Tuning a nanobody against a Pseudomonas cytoplasmic protein

The target is a cytoplasmic protein from Pseudomonas, or possibly one domain of it. The site consists of a helix, the loop that follows it, and a neighboring loop with short stretches of strand. The binder is a 113-residue nanobody. All complexes here are computer models, and every binding outcome is a prediction drawn from them, not a measurement.

Target sequence: MNHFDTELEKSLKTDNIHYERLPKKDEENLINKIQQKITFSGSQINWKILQNATDLSHIDKSLAFSEISEKLNSLGVQRVIFLGDSAIEYAYSIAIADLRRALDIFAEFPQHTYIFPEQLHWIACLAFEGHIDYADLPYDEA

Starting nanobody: EVQLVESGGGVVQPGGSLRLSCVASRISIKNLNMAWYRQTPGNQRDWLATISNKGITEYADSVKGRFTVSRDNAKNTVYLQMNSLRPEDTALYYCRDLLRRYWGQGTLVTVSS

A model of the two together, with the target as the first chain:
């Protein structure tokens, strides 16, 4: 486990955030499913082709994180996955009750942070460059 | 452990060409969106090109028309063909999986007369 994950988990524990590290096999399965639902424009998800895409990059960061939290709570999910693309090695499952505080913690790391429920019907990204976006994802056909 | 290994860098004159390779091991790239980046000292890694898991490509304006990204899933390899090279293309070049942190160690390209 690298230095960034150690620092992250220390911060999560200090704030009494309920989290689980995902097993790598589960993380790989989620990544494969998400990558089939999205394309990229440059280094970012191509938000404009996704339904209900919302760009929060122009508002205060605290308000943007509150909106992301409200959206995820409105989905009725119990846990949310945080996946970093650079600094943080593992994906983390965070209890919905701790989501708002977790956003502040993950946003401090030098990476794109992707945030989505296990059901994979919604995604947000806190981009390293400061962009904040979210959108609906298409549902799976079983 | 997952590894991405870039190769094909070197010293070339302005207007020259190079072909970079990125070979993945212990992970299959066939379902992954892959990208090339470059980095100069003291700066962030700049995105250059993306090739989707379905083979759709996109390029940064600075390299469009000069660079071509491609993939060979059977060889677990992504390529970057670099033509009409300029001194400002001098950098350390990296490949990666866009959603995961699988970075390579980089390959150095130097463009100088």
């Amino acid at each position: 486990m690298n230095h960034f994950d150690t620092e992250l988990e220390k911060s999560l524990k200090t704030d009494n955030i309920h989290y689980e590290r995902l097993p790598k096999k589960d993380e790989e399965n989620l990544i494969n499913k998400i990558q089939q639902k999205i394309t990229f424009s440059g280094s970012q998800i191509n938000w404009k082709i996704l339904q209900n895409a919302t760009d929060l990059s122009h508002i205060d960061k605290s308000l943007a994180f509150s909106e992301i939290s409200e959206k995820l709570n409105s989905l009725g999910v119990q846990r949310v996955i945080f996946l970093g693309d650079s600094a943080i090695e593992y994906a983390y499952s965070i209890a919905i009750a701790d989501l708002r505080r977790a956003l502040d913690i993950f946003a401090e790391f030098p990476q794109h942070t992707y945030i989505f429920p296990e059901q994979l019907h919604w995604i947000a990204c806190l981009a390293f460059e400061g962009h904040i976006d979210y959108a609906d994802l298409p549902y799976d056909e079983a | 452990e997952v590894q991405l290994v870039e190769s094909g860098g070197g010293v070339v004159q302005p207007g020259g060409s190079l072909r970079l390779s990125c070979v993945a091991s212990r992970i299959s790239i066939k379902n992954l969106n892959m990208a090339w980046y470059r980095q100069t000292p003291g700066n962030q890694r700049d995105w250059l090109a993306t090739i989707s898991n379905k083979g759709i490509t996109e390029y940064a304006d600075s390299v469009k028309g000069r660079f071509t990204v491609s993939r060979d899933n059977a060889k677990n390899t992504v390529y970057l063909q670099m033509n009409s090279l300029r001194p400002e293309d001098t950098a350390l070049y990296y490949c990666r999986d866009l959603l995961r942190r699988y970075w390579g160690q980089g390959t150095l390209v130097t463009v100088s007369s």

Numbering runs sequentially along each chain, with no antibody scheme. At the start, the binder's CDR3 lays Leu99 against target Ile31, Ile34, Gln35, Phe40 and Tyr114, while its Arg96 and Arg101 reach the target's Asp85–Glu89 loop. Binder Thr50 and Glu58, in CDR2, hydrogen-bond to the backbone of target Gly42. Each variant is compared with the reference, meaning the best design up to that point.

1. In the N31D variant, predicted recognition of the target is about equal to that of the reference. Binder Asn31, in CDR1, only grazes target Asn32 and Gln35. The aspartate variant cannot be placed reliably, so the tie is uncertain and its contacts are unknown.

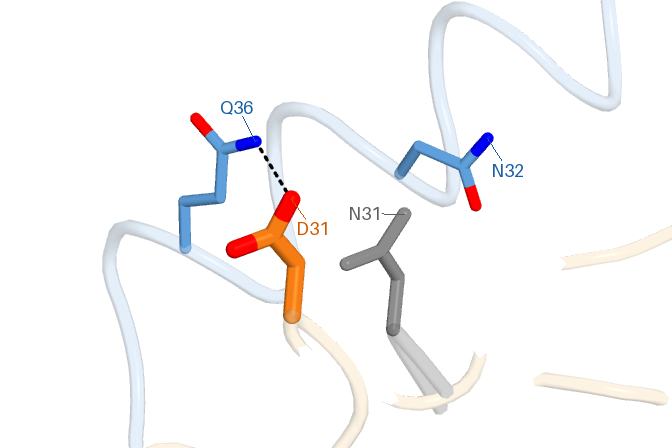
N31D near target Asn32 and Gln36, with the old side chain gray, the new one orange and target residues blue. Here and below, any dashes link polar atoms that lie close in one sampled model; only those that persist from model to model count as bonds in the text.

2. Taken on its own, N31V appears binding-neutral in the model. Valine rests against target Asn32 and Gln36, making more contact than the asparagine does. A small nonpolar patch against polar side chains probably offers little, and Asn31 stays.

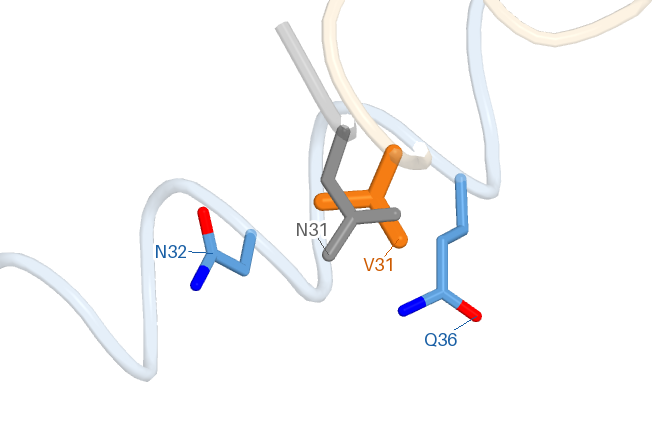
N31V with target Asn32 and Gln36.

3. According to the prediction, the E58Y variant binds much like the reference. The CDR2 glutamate hydrogen-bonds to target Ser41 and the Gly42 backbone, whereas tyrosine lies across Phe40, Ser41 and Gly42 without those bonds. Binder Asn53 also gains hydrogen bonds to target Ile38 and Thr39. Gains and losses may cancel, and the reference is unchanged.

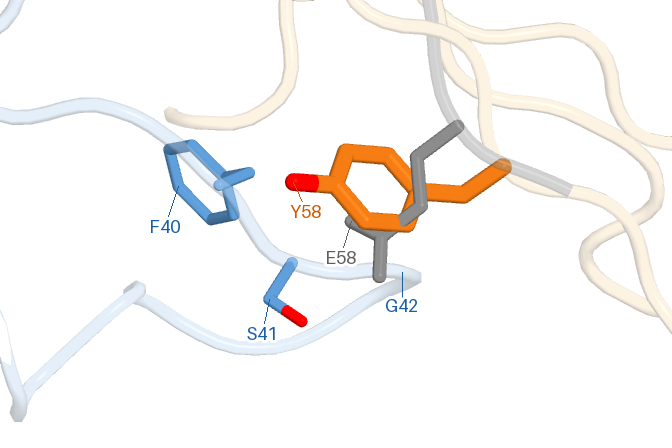
E58Y beside target Phe40, Ser41 and Gly42.

4. When D97S is introduced into the reference, predicted binding holds steady. The CDR3 aspartate hydrogen-bonds to target Gln35, and serine makes no lasting contact. The backbone of binder Leu98 picks up a bond to Gln35, which may compensate. Asp97 is retained.

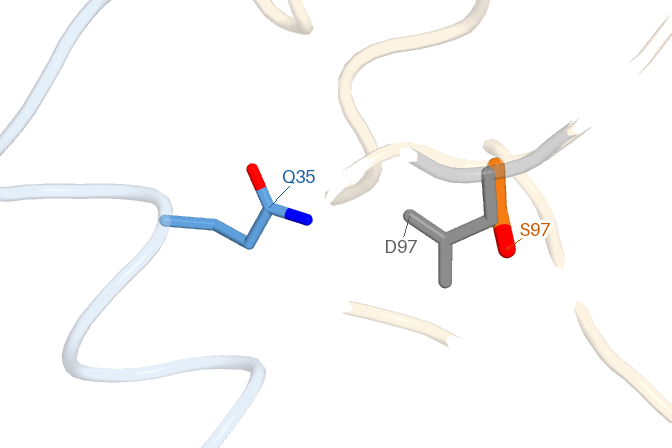
D97S and target Gln35.

5. E58D likely favors complex formation, according to the model. The shorter acid keeps the hydrogen bond to the target's Gly42 backbone but lets go of Ser41. Elsewhere, binder Arg100 gains a salt bridge to target Glu28 and a hydrogen bond to Asn32. Since the local contacts shrink, the benefit may come from a slightly different seating of the whole nanobody. This variant becomes the reference.

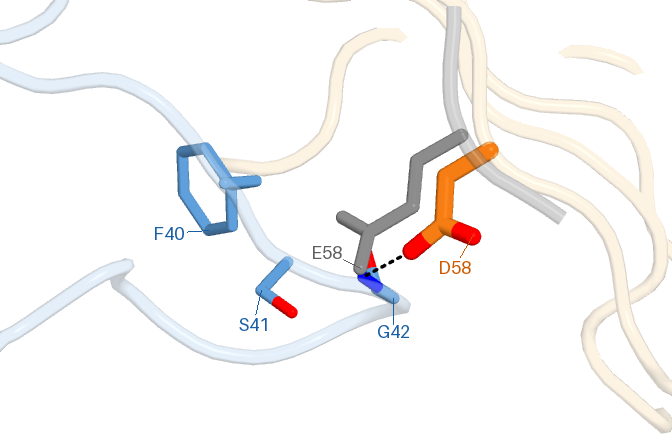
E58D beside target Phe40, Ser41 and Gly42.

6. Were the binder to take on N31S/L98W/Y102I, the expected result would be a loss of binding. In the reference, binder Leu98 sits against target Phe40, while Asn31 and Tyr102 only skim the target. The variant has no dependable modelled position. Tryptophan could be too bulky beside Phe40, but the three substitutions cannot be separated, and none is kept.

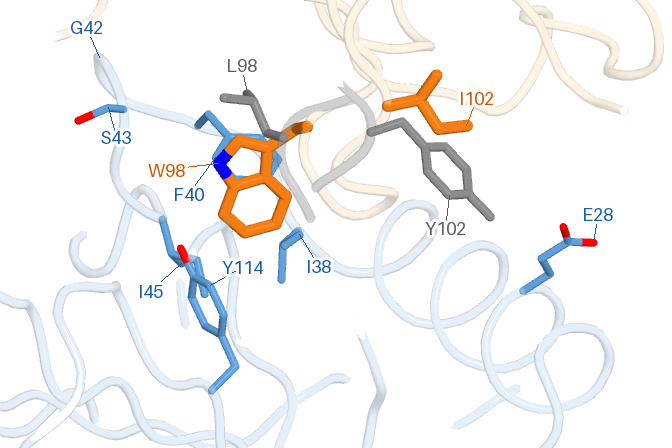
L98W and Y102I, with target residues including Glu28, Ile38, Phe40 and Tyr114.

7. In the L99P/R100L/R101A variant, predicted recognition is far poorer than in the reference. Binder Leu99 normally occupies the largely hydrophobic patch around target Ile31, Ile34, Phe40 and Tyr114. Arg100 pairs with target Glu28, and Arg101 pairs with Glu27 and bonds to the backbone of Gly84, Ile88 and Glu89. Replacing all three leaves no credible docking arrangement. Proline may also distort CDR3, though no single substitution can be blamed. The variant is dropped.

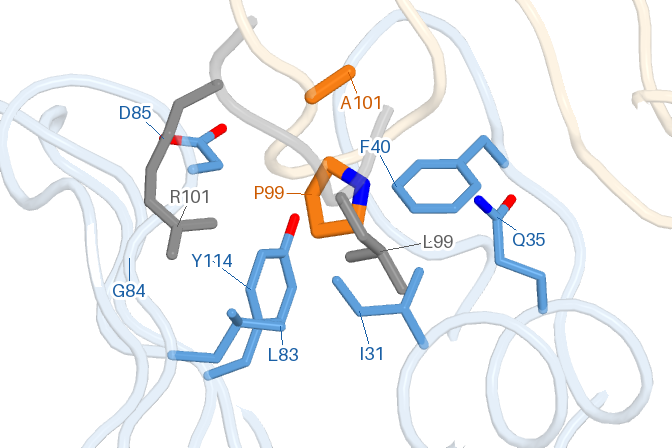
R101A and L99P overlaid on the reference pose, near target Ile31, Phe40, Asp85 and Tyr114.

8. Taken alone, N31T appears neutral for predicted binding. Threonine leans on target Gln36, which the asparagine only brushes. Together with the aspartate and valine results, this suggests a peripheral position, and Asn31 again stays.

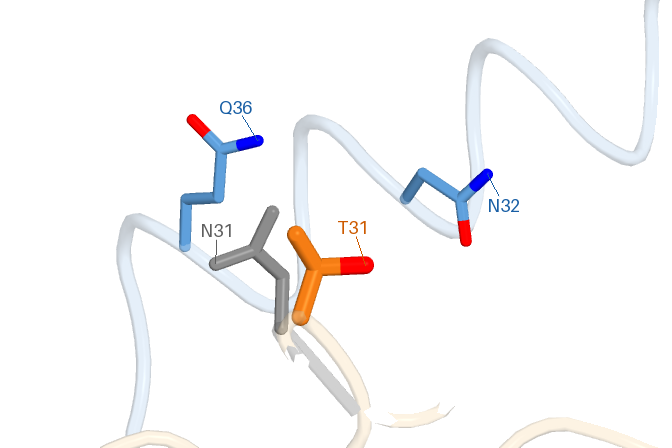
N31T with target Asn32 and Gln36.

9. The I27Q variant is predicted to bind about as well as the reference. In CDR1, glutamine turns a glancing contact with target Asn32 into a hydrogen bond. However, binder Arg100 loses its salt bridge to target Glu28, and binder Glu1 comes near that same acid. These effects may offset one another, and Ile27 remains.

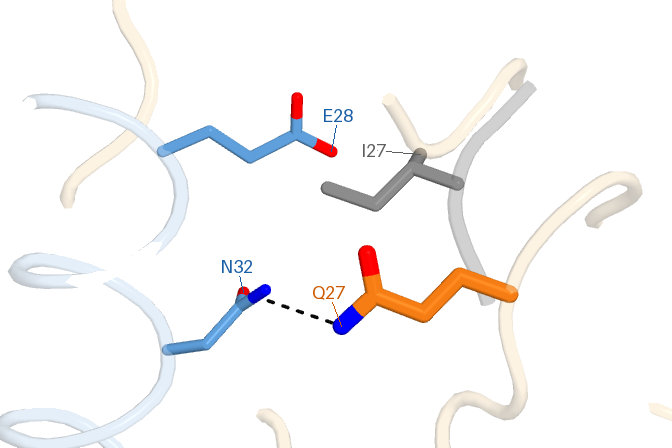
I27Q with target Glu28 and Asn32.

10. When R100F is introduced, modelled binding is essentially unchanged. Phenylalanine preserves the arginine's close contact with target Glu28 and Ile31 but gives up the salt bridge and the hydrogen bond to Asn32. In this background, covering the helix seems to serve about as well as charge pairing. Arg100 stays.

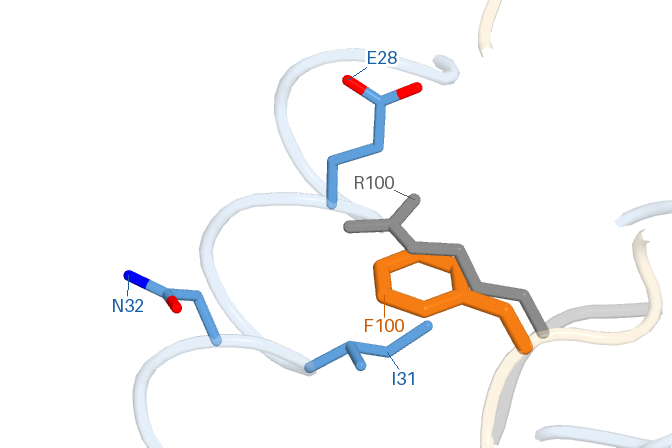
R100F against target Glu28, Ile31 and Asn32.

11. The model indicates that R101N strongly favors complex formation. The arginine has a salt bridge to target Glu27, but also lies near the positively charged Lys24. Asparagine gives up both, nestles against Asp85 and Ser86, and hydrogen-bonds to the backbone of Ser86 and Ile88. Binder Asn33, Asn53 and Leu98 also gain hydrogen bonds, to the target's Phe40 backbone, Ile38 backbone and Gln35, respectively. A compact, neutral amide plausibly fits this loop better while avoiding repulsion. This is the new reference.

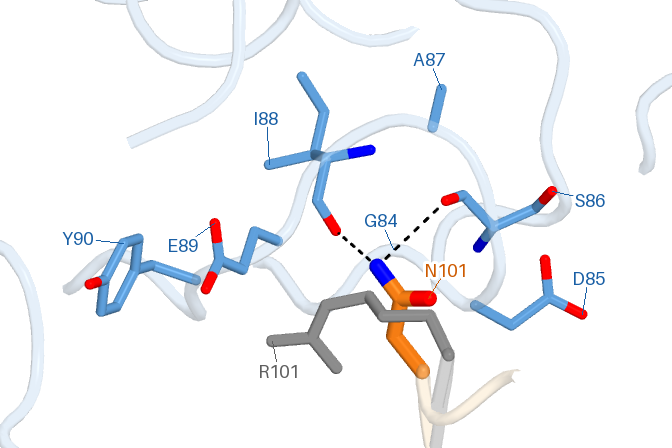
R101N at the target loop from Gly84 to Tyr90.

12. Were the binder to adopt N101H, the predicted result would be weaker binding. Histidine touches more of the target loop, including Ile88 and Glu89, but loses the bond to the Ser86 backbone. The recently gained hydrogen bonds of binder Asn33 and Leu98 vanish too, suggesting that the larger ring shifts the fit. Asn101 is kept.

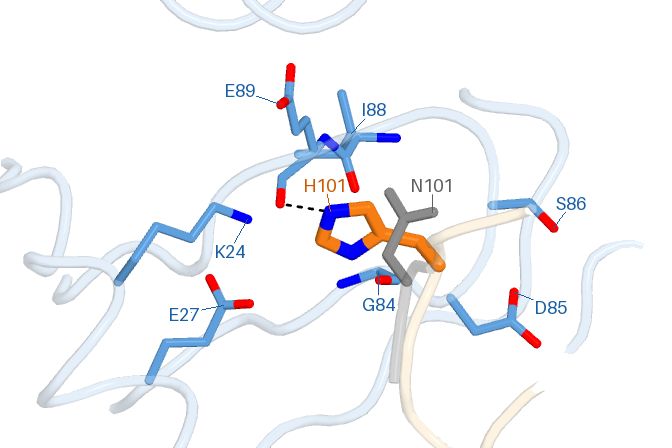
N101H with target residues including Asp85, Ser86, Ile88 and Glu89.

13. In the K54L variant, predicted recognition matches that of the reference. The CDR2 lysine lies against target Thr39, and leucine makes only marginal contact there. Neither the charge nor that contact seems to matter much here, and the reference stands.

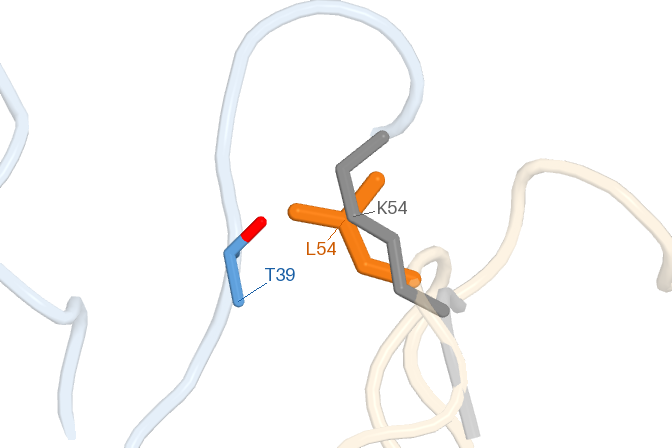
K54L next to target Thr39.

14. On its own, R100Y appears to disfavor binding severely in the model. Arginine links to target Glu28, Ile31 and Asn32, whereas the tyrosine variant finds no trustworthy placement. Phenylalanine is tolerated in variant 10, so losing the charge is an incomplete explanation. The added hydroxyl could be responsible, but so could the background, which now contains Asn101. Arg100 is retained.

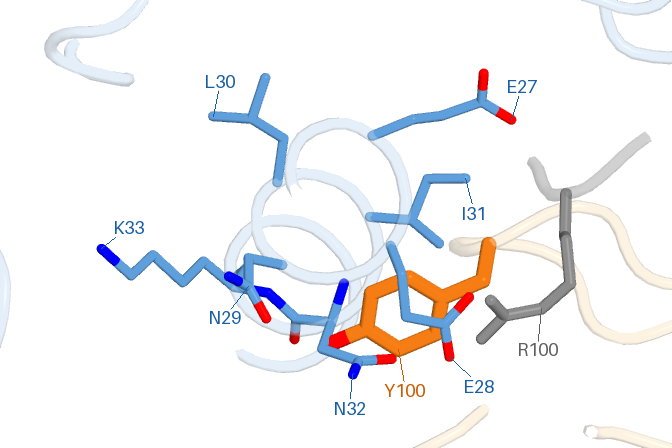
R100Y overlaid on the reference pose, beside the target helix from Glu27 to Lys33.

15. According to the prediction, K54L/R96K/N101H binds far better than the reference. Binder Leu54 rests on target Thr39. Lys96, in CDR3, keeps the arginine's hydrogen bond to the target's Asp85 backbone but not its salt bridge. His101 contacts Ser86 and Glu89, bonding to the Glu89 backbone where asparagine uses Ser86 and Ile88. In CDR2, Ser52 gains a bond to target Thr39 and Asp58 one to Ser41, although backbone bonds from Asn33 and Leu98 to target Gln35 disappear.

Individually, K54L is neutral and N101H unfavorable, while R96K is never tested alone. Lysine may help by itself or may make room for histidine, so the credit belongs to the combination. All three are carried forward.

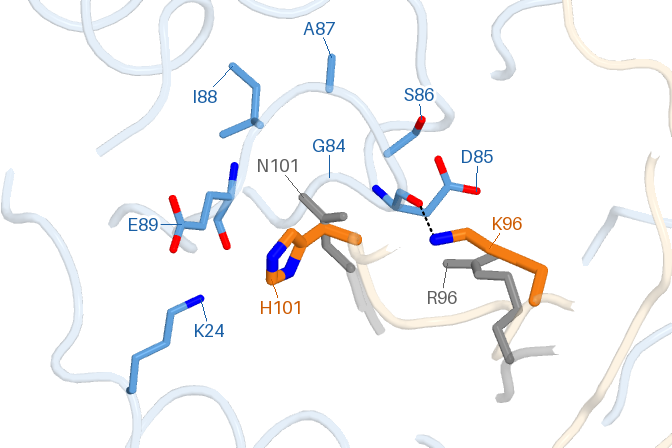
N101H and R96K with target Lys24 and the loop from Gly84 to Glu89.

16. When H101M is introduced into this reference, predicted binding declines. Methionine contacts target Asp85, Ser86, Ala87 and Glu89 but cannot replace histidine's hydrogen bond to the Glu89 backbone. Binder Trp103 also loses its bond to target Ser86. This loop appears to need a polar partner as well as surface coverage, and His101 stays.

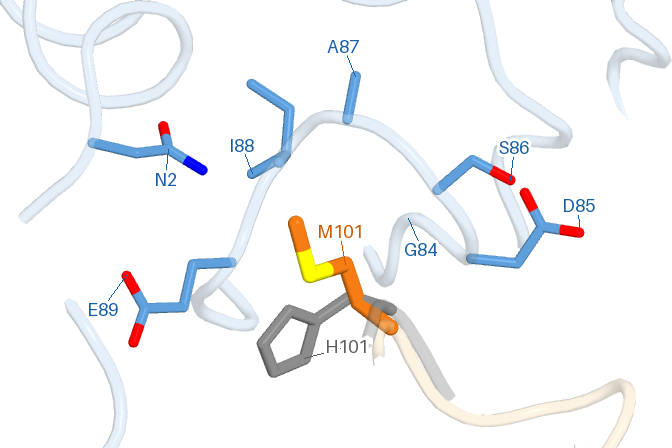
H101M along the target loop from Gly84 to Glu89.

17. K96S likely disfavors complex formation, and by a large predicted margin. Serine seems too short to reach the target's Asp85 backbone and makes no persistent contact. Binder Asn33 switches partners, and Ser52 loses its bond to target Thr39. Such distant changes suggest that the long, basic side chain helps position the whole binder. Lys96 is kept.

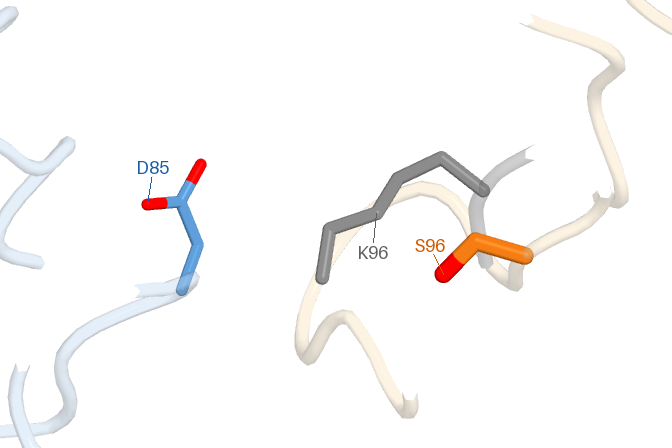
K96S and target Asp85.

18. Were the binder to take on L32Y, the model would expect a loss of binding. The CDR1 leucine hardly reaches target Gln35, while tyrosine presses against it and hydrogen-bonds to Asn32. These added contacts do not explain the decline, and Leu32 remains.

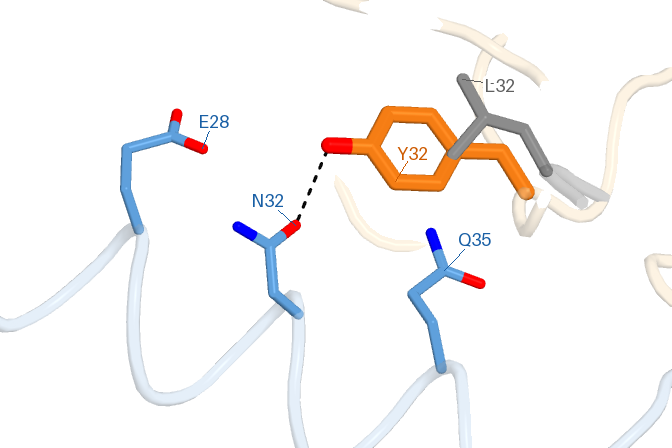
L32Y with target Glu28, Asn32 and Gln35.

The best design overall is variant 15, which differs from the start by K54L/E58D/R96K/R101H. Its interface is modelled with confidence, and its predicted binding is far better than the starting nanobody's.

Final nanobody: EVQLVESGGGVVQPGGSLRLSCVASRISIKNLNMAWYRQTPGNQRDWLATISNLGITDYADSVKGRFTVSRDNAKNTVYLQMNSLRPEDTALYYCKDLLRHYWGQGTLVTVSS

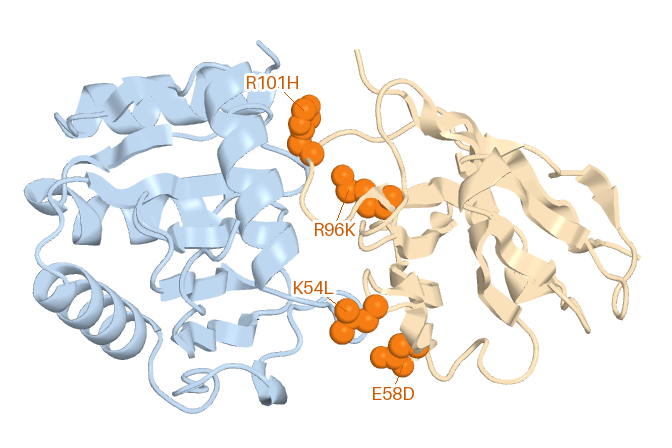
The whole final complex, with the target pale blue, the binder pale orange and the changed side chains shown as orange spheres.

For this target, the predictions favor a hydrophobic center flanked by hydrogen bonds to exposed loop backbone. Binder Leu99 covers the patch around target Ile31, Ile34, Phe40 and Tyr114, and Leu98 adds contact with Phe40, although neither leucine is varied alone. On one flank, binder Asn33, Thr50, Ser52, Asn53 and Asp58 supply short polar side chains to the target's Ile38–Gly42 loop, with aspartate preferred over glutamate at 58.

On the other flank, the models favor a long, basic residue at binder position 96 to reach target Asp85, and a compact hydrogen-bonding residue at 101. Asparagine is the best tested there alongside Arg96, while histidine does well with Lys96 and Leu54. Arginine at 100 suits the helix around target Glu28, and binder positions 27, 31 and 97 tolerate the single substitutions tried.

The predictions argue against serine at 96, methionine or the original arginine at 101, tyrosine at 32 or 100, and replacing 99–101 wholesale. Extra contact alone is a poor guide, and a substitution that lowers predicted binding in one background may still belong in a favorable combination.